Nanobody design against ZapA

The target is cell division protein ZapA from Cohaesibacter: MVQVSVSINGRAYRMACEDGQEEHLLALSRRFDAMIEQLKESFGEIGDQRLTVMAGIMAMDLLAEADGKVKALNEEISALRDARSAVMEKSEGDQEALAERIDKASEQLEKLSKVLLES

The starting nanobody, numbered sequentially along its chain: QVQLVESGGGSVQAGGSLRLSCVASGDTFSIRIAGWFRQAPGKEREGVAALYTRLGFTYYADSVKGRFTVSLDNAKNTVYLQMNSLKPEDTALYYCAAARDQLINVGNPKDYDYWGQGTQVTVSA

Folding the sequences together gives this model.
């Protein structure tokens, strides 16, 4: 366990994290701080607590949108896998049908050959 | 692409009210912020009000707080600006604007992606 100091809206917070997670935590805190700064540019001095809550809600909305995109992409992947399987099944069926036609033609040629030789 | 069409402008006496409408069409689901701007002759375009379309946060310039209200009717894809207690200094060409990115400065016209052609509001003394 190590301690990392993150800065959010000009205030320092010490947080414990697992070894090796320091840069990830710092990166997340910089992203969140940037959201607060953008909101502050738009709304001005409306209170630090209010700005932080607004940024949290905005971050949760971005997460919900990303979850929706992941769900939609997973559904598309599933549909493409199904379409690929259908194409492969049809190709196998076509190969089997062609093999049967070749076999049938070979049998007919063999019968004809026997008739001609007996004569 | 998004098309924005403003309406509702006109002439009123000081103290009067007007309601501006901005109808959006096209890819309206991508819009995260709807904003109202105004430009008086010889002045720069300035932000008046903005609405975060998913989150419902509202922004107002100090000069219009308490007098103007921005609202959204999702069913009609229409953003409204209710302007009450109008003053001669509110006289301007009013523009509707929209942005796809909600991490913008809502008062900065350069951060908006789509614009209407404007509707004139004239307030006489």
């Amino acid at each position: 366990m190590v301690q990392v100091s993150v800065s959010i809206n000009g205030r320092a917070y010490r947080m414990a994290c697992e070894d090796g997670q320091e840069e990830h935590l710092l990166a997340l805190s910089r992203r969140f701080d940037a959201m607060i700064e953008q909101l502050k540019e738009s709304f001005g001095e409306i209170g630090d607590q209010r700005l932080t809550v607004m940024a949290g809600i905005m971050a949760m909305d971005l997460l919900a949108e990303a979850d929706g995109k992941v769900k939609a992409l997973n559904e598309e992947i599933s549909a493409l896998r199904d379409a690929r399987s259908a194409v492969m099944e049809k190709s196998e069926g076509d190969q089997e049908a062609l093999a049967e036609r070749i076999d049938k033609a070979s049998e007919q040629l063999e019968k004809l050959s026997k008739v001609l030789l007996e004569s | 692409q998004v098309q924005l069409v403003e309406s509702g402008g006109g002439s009123v006496q000081a103290g009067g009210s007007l309601r501006l409408s901005c109808v959006a069409s096209g890819d309206t689901f991508s819009i995260r912020i709807a904003g109202w701007f105004r430009q008086a002759p010889g002045k720069e375009r300035e932000g008046v009000a903005a609405l975060y379309t998913r989150l419902g946060f509202t922004y107002y310039a100090d000069s219009v707080k308490g007098r103007f209200t921005v609202s959204l009717d999702n069913a009609k894809n229409t953003v409204y600006l209710q302007m009450n207690s109008l003053k001669p200094e509110d006289t301007a060409l009013y523009y509707c604007a929209a942005a796809r990115d909600q991490l913008i400065n809502v008062g900065n016209p350069k951060d908006y992606d789509y614009w209407g052609q404007g509707t004139q509001v004239t307030v006489s003394a």

All structures and binding effects here are computed, not measured.

Mutant 1. We begin with Tyr52→Arg + Gln102→Ala. The nanobody's Tyr52, in CDR2, rests on target Phe43 and Met58, and Gln102, in CDR3, also touches Met58. Predicted affinity falls, and no reliable pose emerges. A charge beside hydrophobic residues could be responsible, as could the shortened side chain at 102.

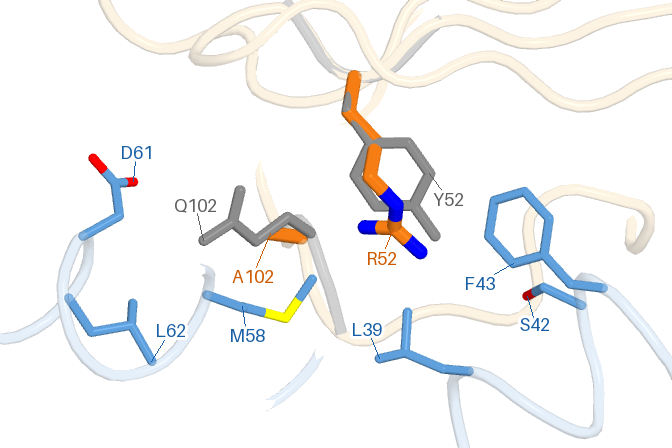
Tyr52→Arg + Gln102→Ala, overlaid on the earlier pose near target Phe43 and Met58, with old side chains gray, new ones orange and target residues blue. Each close-up shows one of several predicted models, with close polar atoms joined by dashes; only those that persist from model to model count as bonds in the text.

Mutant 2. Next comes Tyr59→Gln + Val106→Leu. Tyr59 lies against target Ser42 and Phe43, while Val106 hydrogen-bonds to Ser42 through its backbone. This is a far poorer predicted binder, and its placement is uncertain. Losing the ring or crowding the backbone bond might explain it.

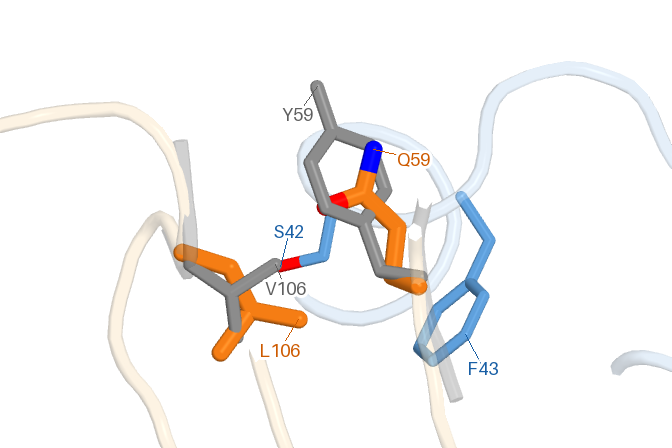
Tyr59→Gln + Val106→Leu beside target Ser42 and Phe43.

Mutant 3. Tyr52→Leu + Phe57→Trp changes two CDR2 rings, the first touching target Phe43 and Met58, the second target Met54. Predicted affinity holds about level, so the starting design remains the current lead. Leu52 only grazes its partners and Tyr59 loses Phe43, but Trp57 spreads over target Phe43, Met54, Ile57 and Met58. Gains and losses may cancel.

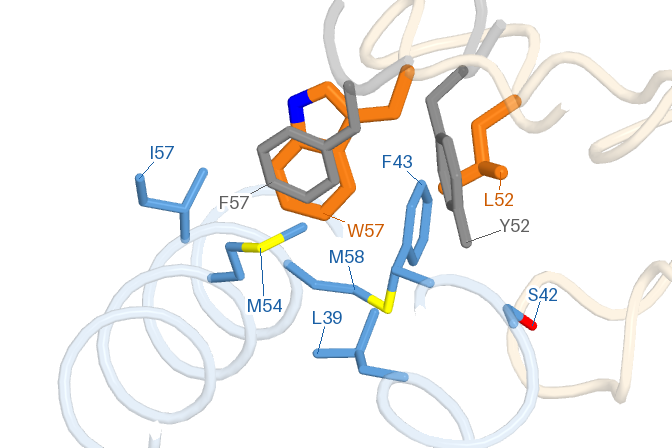
Tyr52→Leu + Phe57→Trp among target Phe43, Met54, Ile57 and Met58.

Mutant 4. In CDR3 we try Asp101→Asn + Gln102→Arg. Asp101 has no lasting target contact, and Gln102 touches target Met58. The pair outperforms in silico and becomes the current lead. Arg102 lies along target Met58 and Leu62 and forms salt bridges with Asp61 and Glu65. Its long stem and positive tip seem suited to this greasy surface with an acidic edge, though removing Asp101's negative charge may also contribute.

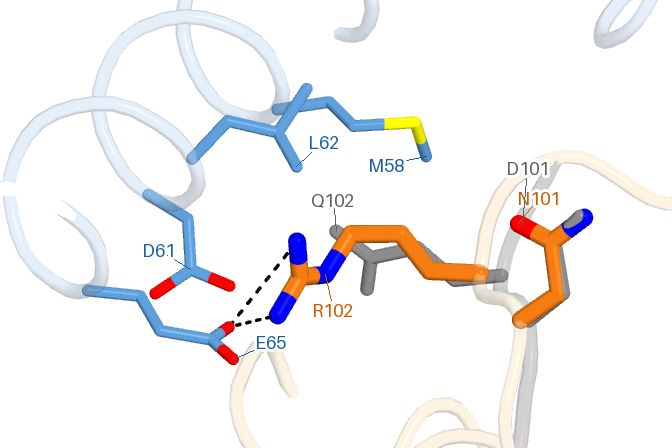
Asp101→Asn + Gln102→Arg near target Met58, Asp61, Leu62 and Glu65.

Mutant 5. Now we take Phe57→Trp alone. In the current lead, Phe57 contacts target Met54, Ile57 and Met58. The replacement is predicted to be helpful, and we carry it forward. Trp57 keeps the same partners, and the nanobody's Asn105 now touches target Glu41. The larger ring probably covers the hydrophobic patch more fully.

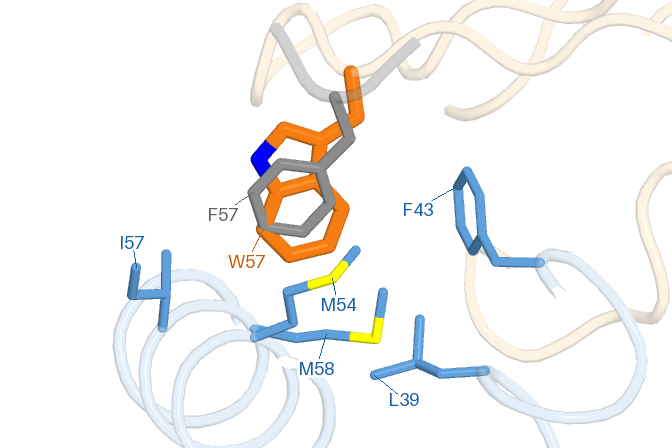
Phe57→Trp against target Met54, Ile57 and Met58.

Mutant 6. Leu55→Ala + Tyr59→Asn alters two CDR2 residues: Leu55 sits on target Met58 and Asp61, and Tyr59 on Ser42 and Phe43. Predicted affinity falls steeply. Ala55 loses touch with the target. Asn59 retains both partners and hydrogen-bonds to Ser42's backbone, but Val106 loses its bond to Ser42, and Trp57 leaves Met58. New polar contacts apparently cannot repay the lost packing.

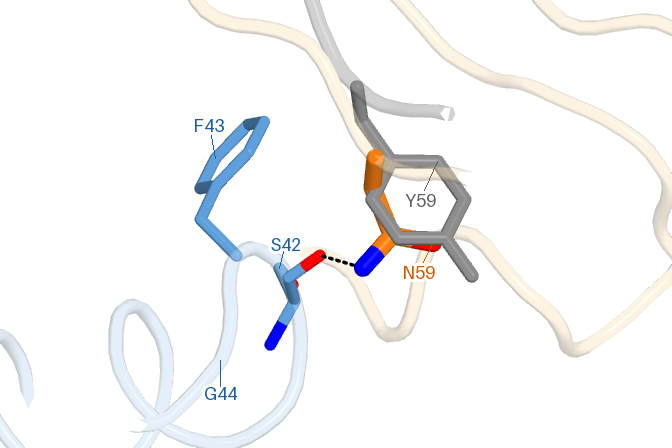
Tyr59→Asn near target Ser42, Phe43 and Gly44.

Mutant 7. Tyr52→Ser + Tyr59→Asn replaces both tyrosines flanking target Phe43, which also touch Met58 and Ser42, respectively. This is expected to hurt badly. Ser52 makes no lasting contact, and Asn59 again bonds to Ser42's backbone while Val106's bond disappears. That recurring pattern casts suspicion on Asn59, although it is never tested alone.

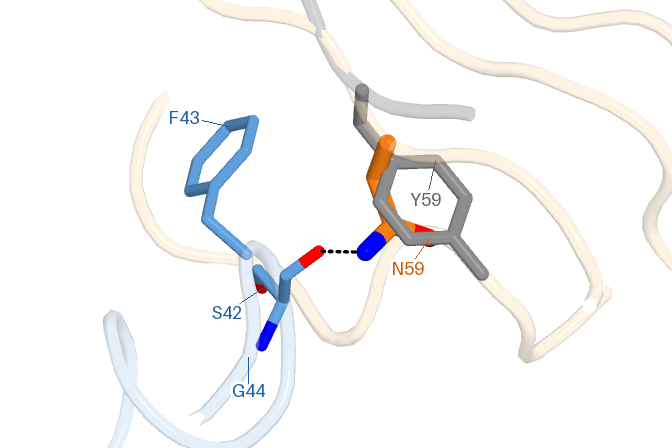
Tyr59→Asn beside target Ser42 and Phe43.

Mutant 8. Consider Arg32→Tyr + Ile104→Phe. Arg32, in CDR1, forms a salt bridge with target Glu65, and Ile104's backbone bonds to target Ser42. The mutant underperforms severely in silico, with no dependable pose. The charge pair is no longer possible, and a bulky ring might displace CDR3.

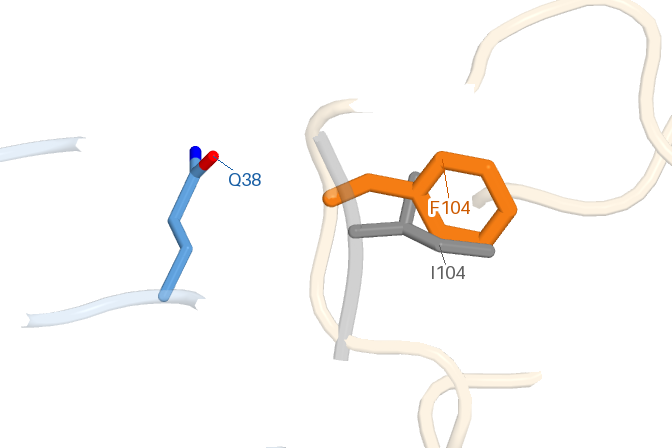
Ile104→Phe near target Gln38.

Mutant 9. Arg54→His + Arg102→Asn exchanges two arginines. Both form salt bridges with target Asp61, and Arg102 also reaches Glu65, Met58 and Leu62. The result is a poorer predicted binder. His54 scarcely meets Asp61, while Asn102 keeps Met58 and hydrogen-bonds to Asp61. Shorter, largely neutral side chains seem a weak substitute opposite these acids.

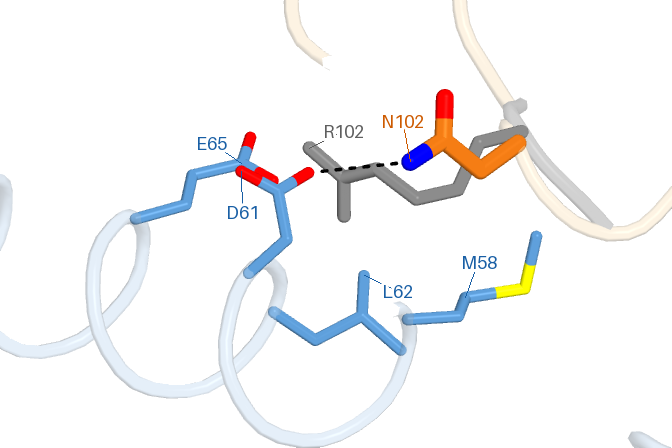
Arg102→Asn near target Met58, Asp61, Leu62 and Glu65.

Mutant 10. With Leu55→Ala + Arg102→Gly, we change two residues that share target Met58 and Asp61, with Arg102 also contacting Leu62 and Glu65. The pair is predicted to be very harmful, and the pose becomes uncertain. Trimming both presumably sacrifices packing and salt bridges, and glycine may loosen the loop.

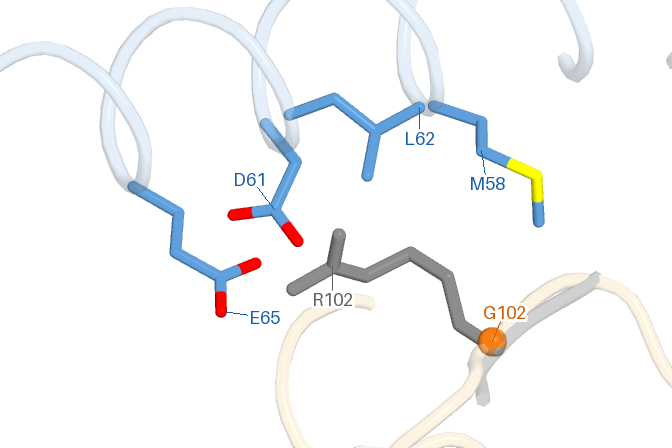
Arg102→Gly beside target Met58, Asp61, Leu62 and Glu65.

Mutant 11. In Arg32→Trp + Arg54→Lys, the original residues pair with target Glu65 and Asp61, respectively. Predicted affinity drops sharply. Trp32 touches Glu65 but offers no charge, and Lys54, though positive, finds no stable partner. Both salt bridges are gone, suggesting that arginine's reach and shape matter alongside its charge.

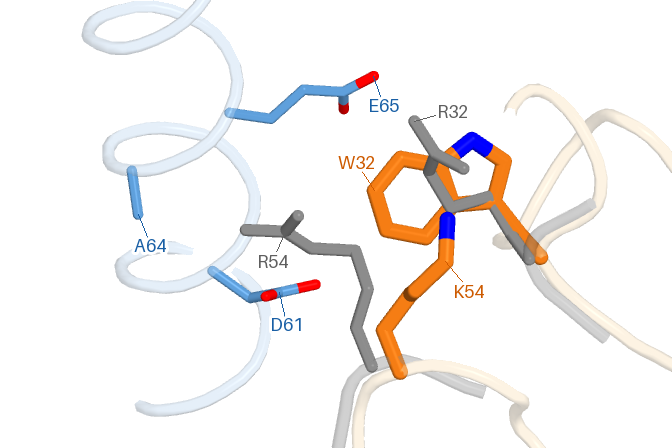
Arg32→Trp + Arg54→Lys near target Asp61, Ala64 and Glu65.

Mutant 12. Thr58→Val concerns a CDR2 residue that only brushes target Phe43. It is predicted to be harmless but brings no clear gain, and the current lead stays. Val58 is similar in size and just as peripheral, so the hydroxyl probably matters little to the interface.

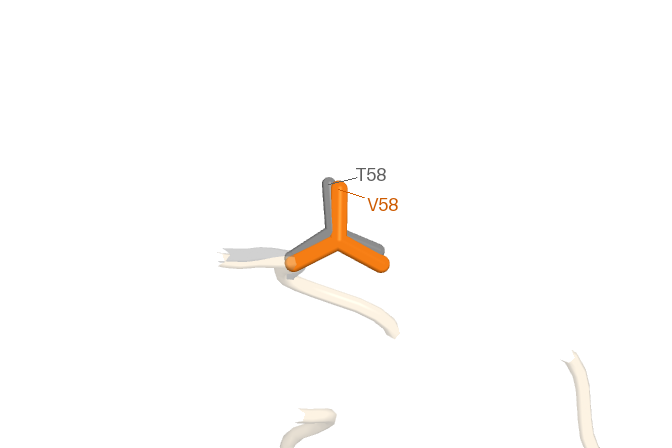
Thr58→Val, with no target residue close enough to be drawn.

Mutant 13. We turn to Trp57→Phe + Asp111→Glu. Trp57 covers target Met54, Ile57 and Met58, whereas Asp111, in CDR3, has no persistent contact. This combination underperforms in silico. Phe57 keeps all three partners and Glu111 gains none, so the contacts alone do not explain it, but the direction agrees with mutant 5's preference for the larger ring.

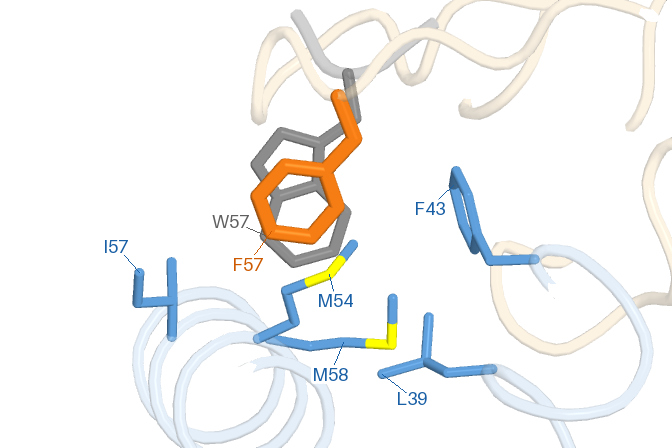
Trp57→Phe beside target Met54, Ile57 and Met58.

Mutant 14. Phe29→Asp + Leu103→Val pairs a CDR1 residue lacking steady target contact with a CDR3 residue resting on target Met35 and Met58. Predicted affinity rises, making this the current lead. Val103 touches Met35 and Gln38 instead, and Asp29 stays off the interface. Valine may fit more comfortably here, but the contacts give no clear explanation: Leu55 loses Met58, and Arg32 approaches the like-charged target Lys69.

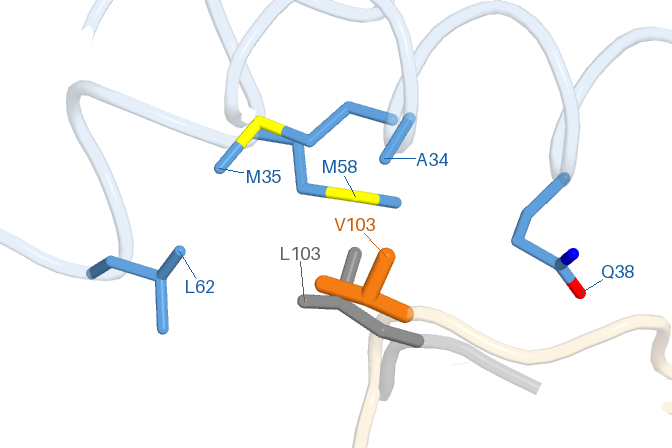
Leu103→Val near target Met35, Gln38 and Met58.

Mutant 15. Trp57→Phe + Val103→Leu restores two starting residues. Trp57 contacts target Met54, Ile57 and Met58, and Val103 contacts Met35 and Gln38. The reversal is expected to hurt. Leu103 regains Met58 but Phe57 misses it, and the backbone bond to Gln38 passes from Asn105 to Ile104. The smaller ring alone could account for the decline, so valine's contribution remains unsettled.

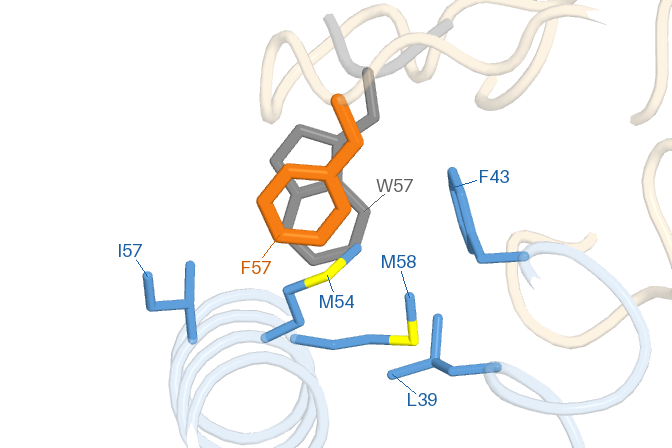
Trp57→Phe near target Met54, Ile57 and Met58.

Mutant 16. Next is Leu55→Phe + Ile104→Leu. Leu55 now touches just target Asp61, and Ile104's backbone bonds to target Ser42. We get a much poorer predicted binder that cannot be placed reliably. Phenylalanine may crowd the target helix, or different branching at 104 may disturb CDR3.

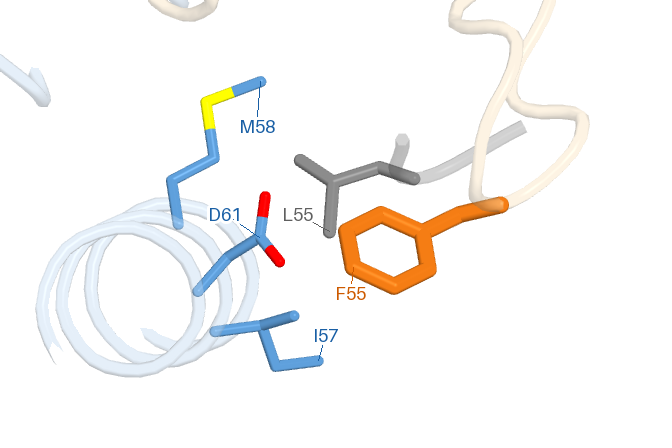
Leu55→Phe near target Ile57, Met58 and Asp61.

Mutant 17. Leu55→Val shortens the side chain resting on target Asp61. Predicted affinity is essentially unchanged, and we keep the current lead. Val55 preserves that contact, although Tyr52 loses target Met58. A modest aliphatic side chain appears sufficient here.

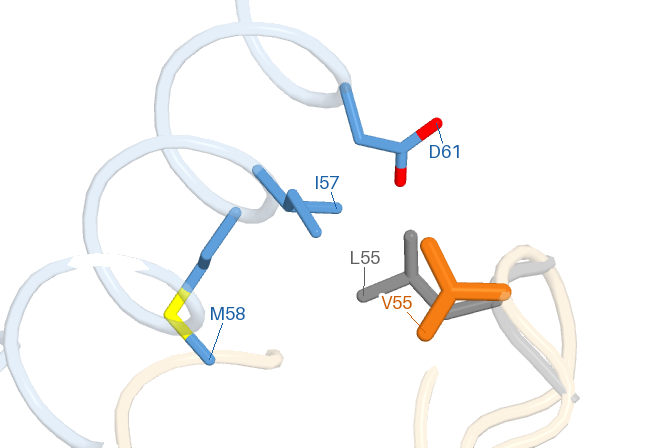
Leu55→Val near target Ile57, Met58 and Asp61.

The best design overall is mutant 14, carrying Phe29→Asp + Phe57→Trp + Asp101→Asn + Gln102→Arg + Leu103→Val. It is a far better predicted binder than the start, with a confidently modelled interface.

Its sequence is: QVQLVESGGGSVQAGGSLRLSCVASGDTDSIRIAGWFRQAPGKEREGVAALYTRLGWTYYADSVKGRFTVSLDNAKNTVYLQMNSLKPEDTALYYCAAARNRVINVGNPKDYDYWGQGTQVTVSA

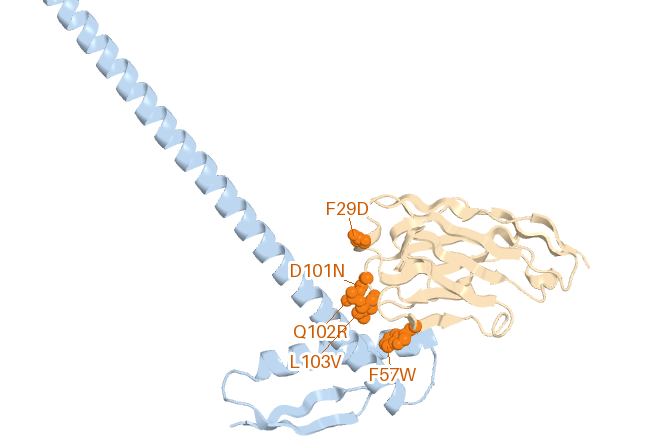
The final complex, with the target pale blue, the nanobody pale orange and side chains that differ from the start as orange spheres.

So what does this helical face of ZapA want? The predictions favor aromatic cover for its hydrophobic patch: nanobody Trp57 over target Met54, Ile57 and Met58, with Tyr52 and Tyr59 around target Phe43. They favor arginines at nanobody positions 32, 54 and 102, facing target Asp61 and Glu65. They also favor retaining CDR3 residues 104 to 106, whose backbone bonds to target Gln38 and Ser42, with Val103 beside target Met35 and leucine or valine at nanobody position 55.

The predictions disfavor small polar substitutes for the tyrosines, loss of the arginines, alanine or phenylalanine at 55, and changes to Ile104 or Val106. These warnings all come from paired replacements, so individual blame remains uncertain. Only tryptophan at 57 shows a predicted benefit in isolation.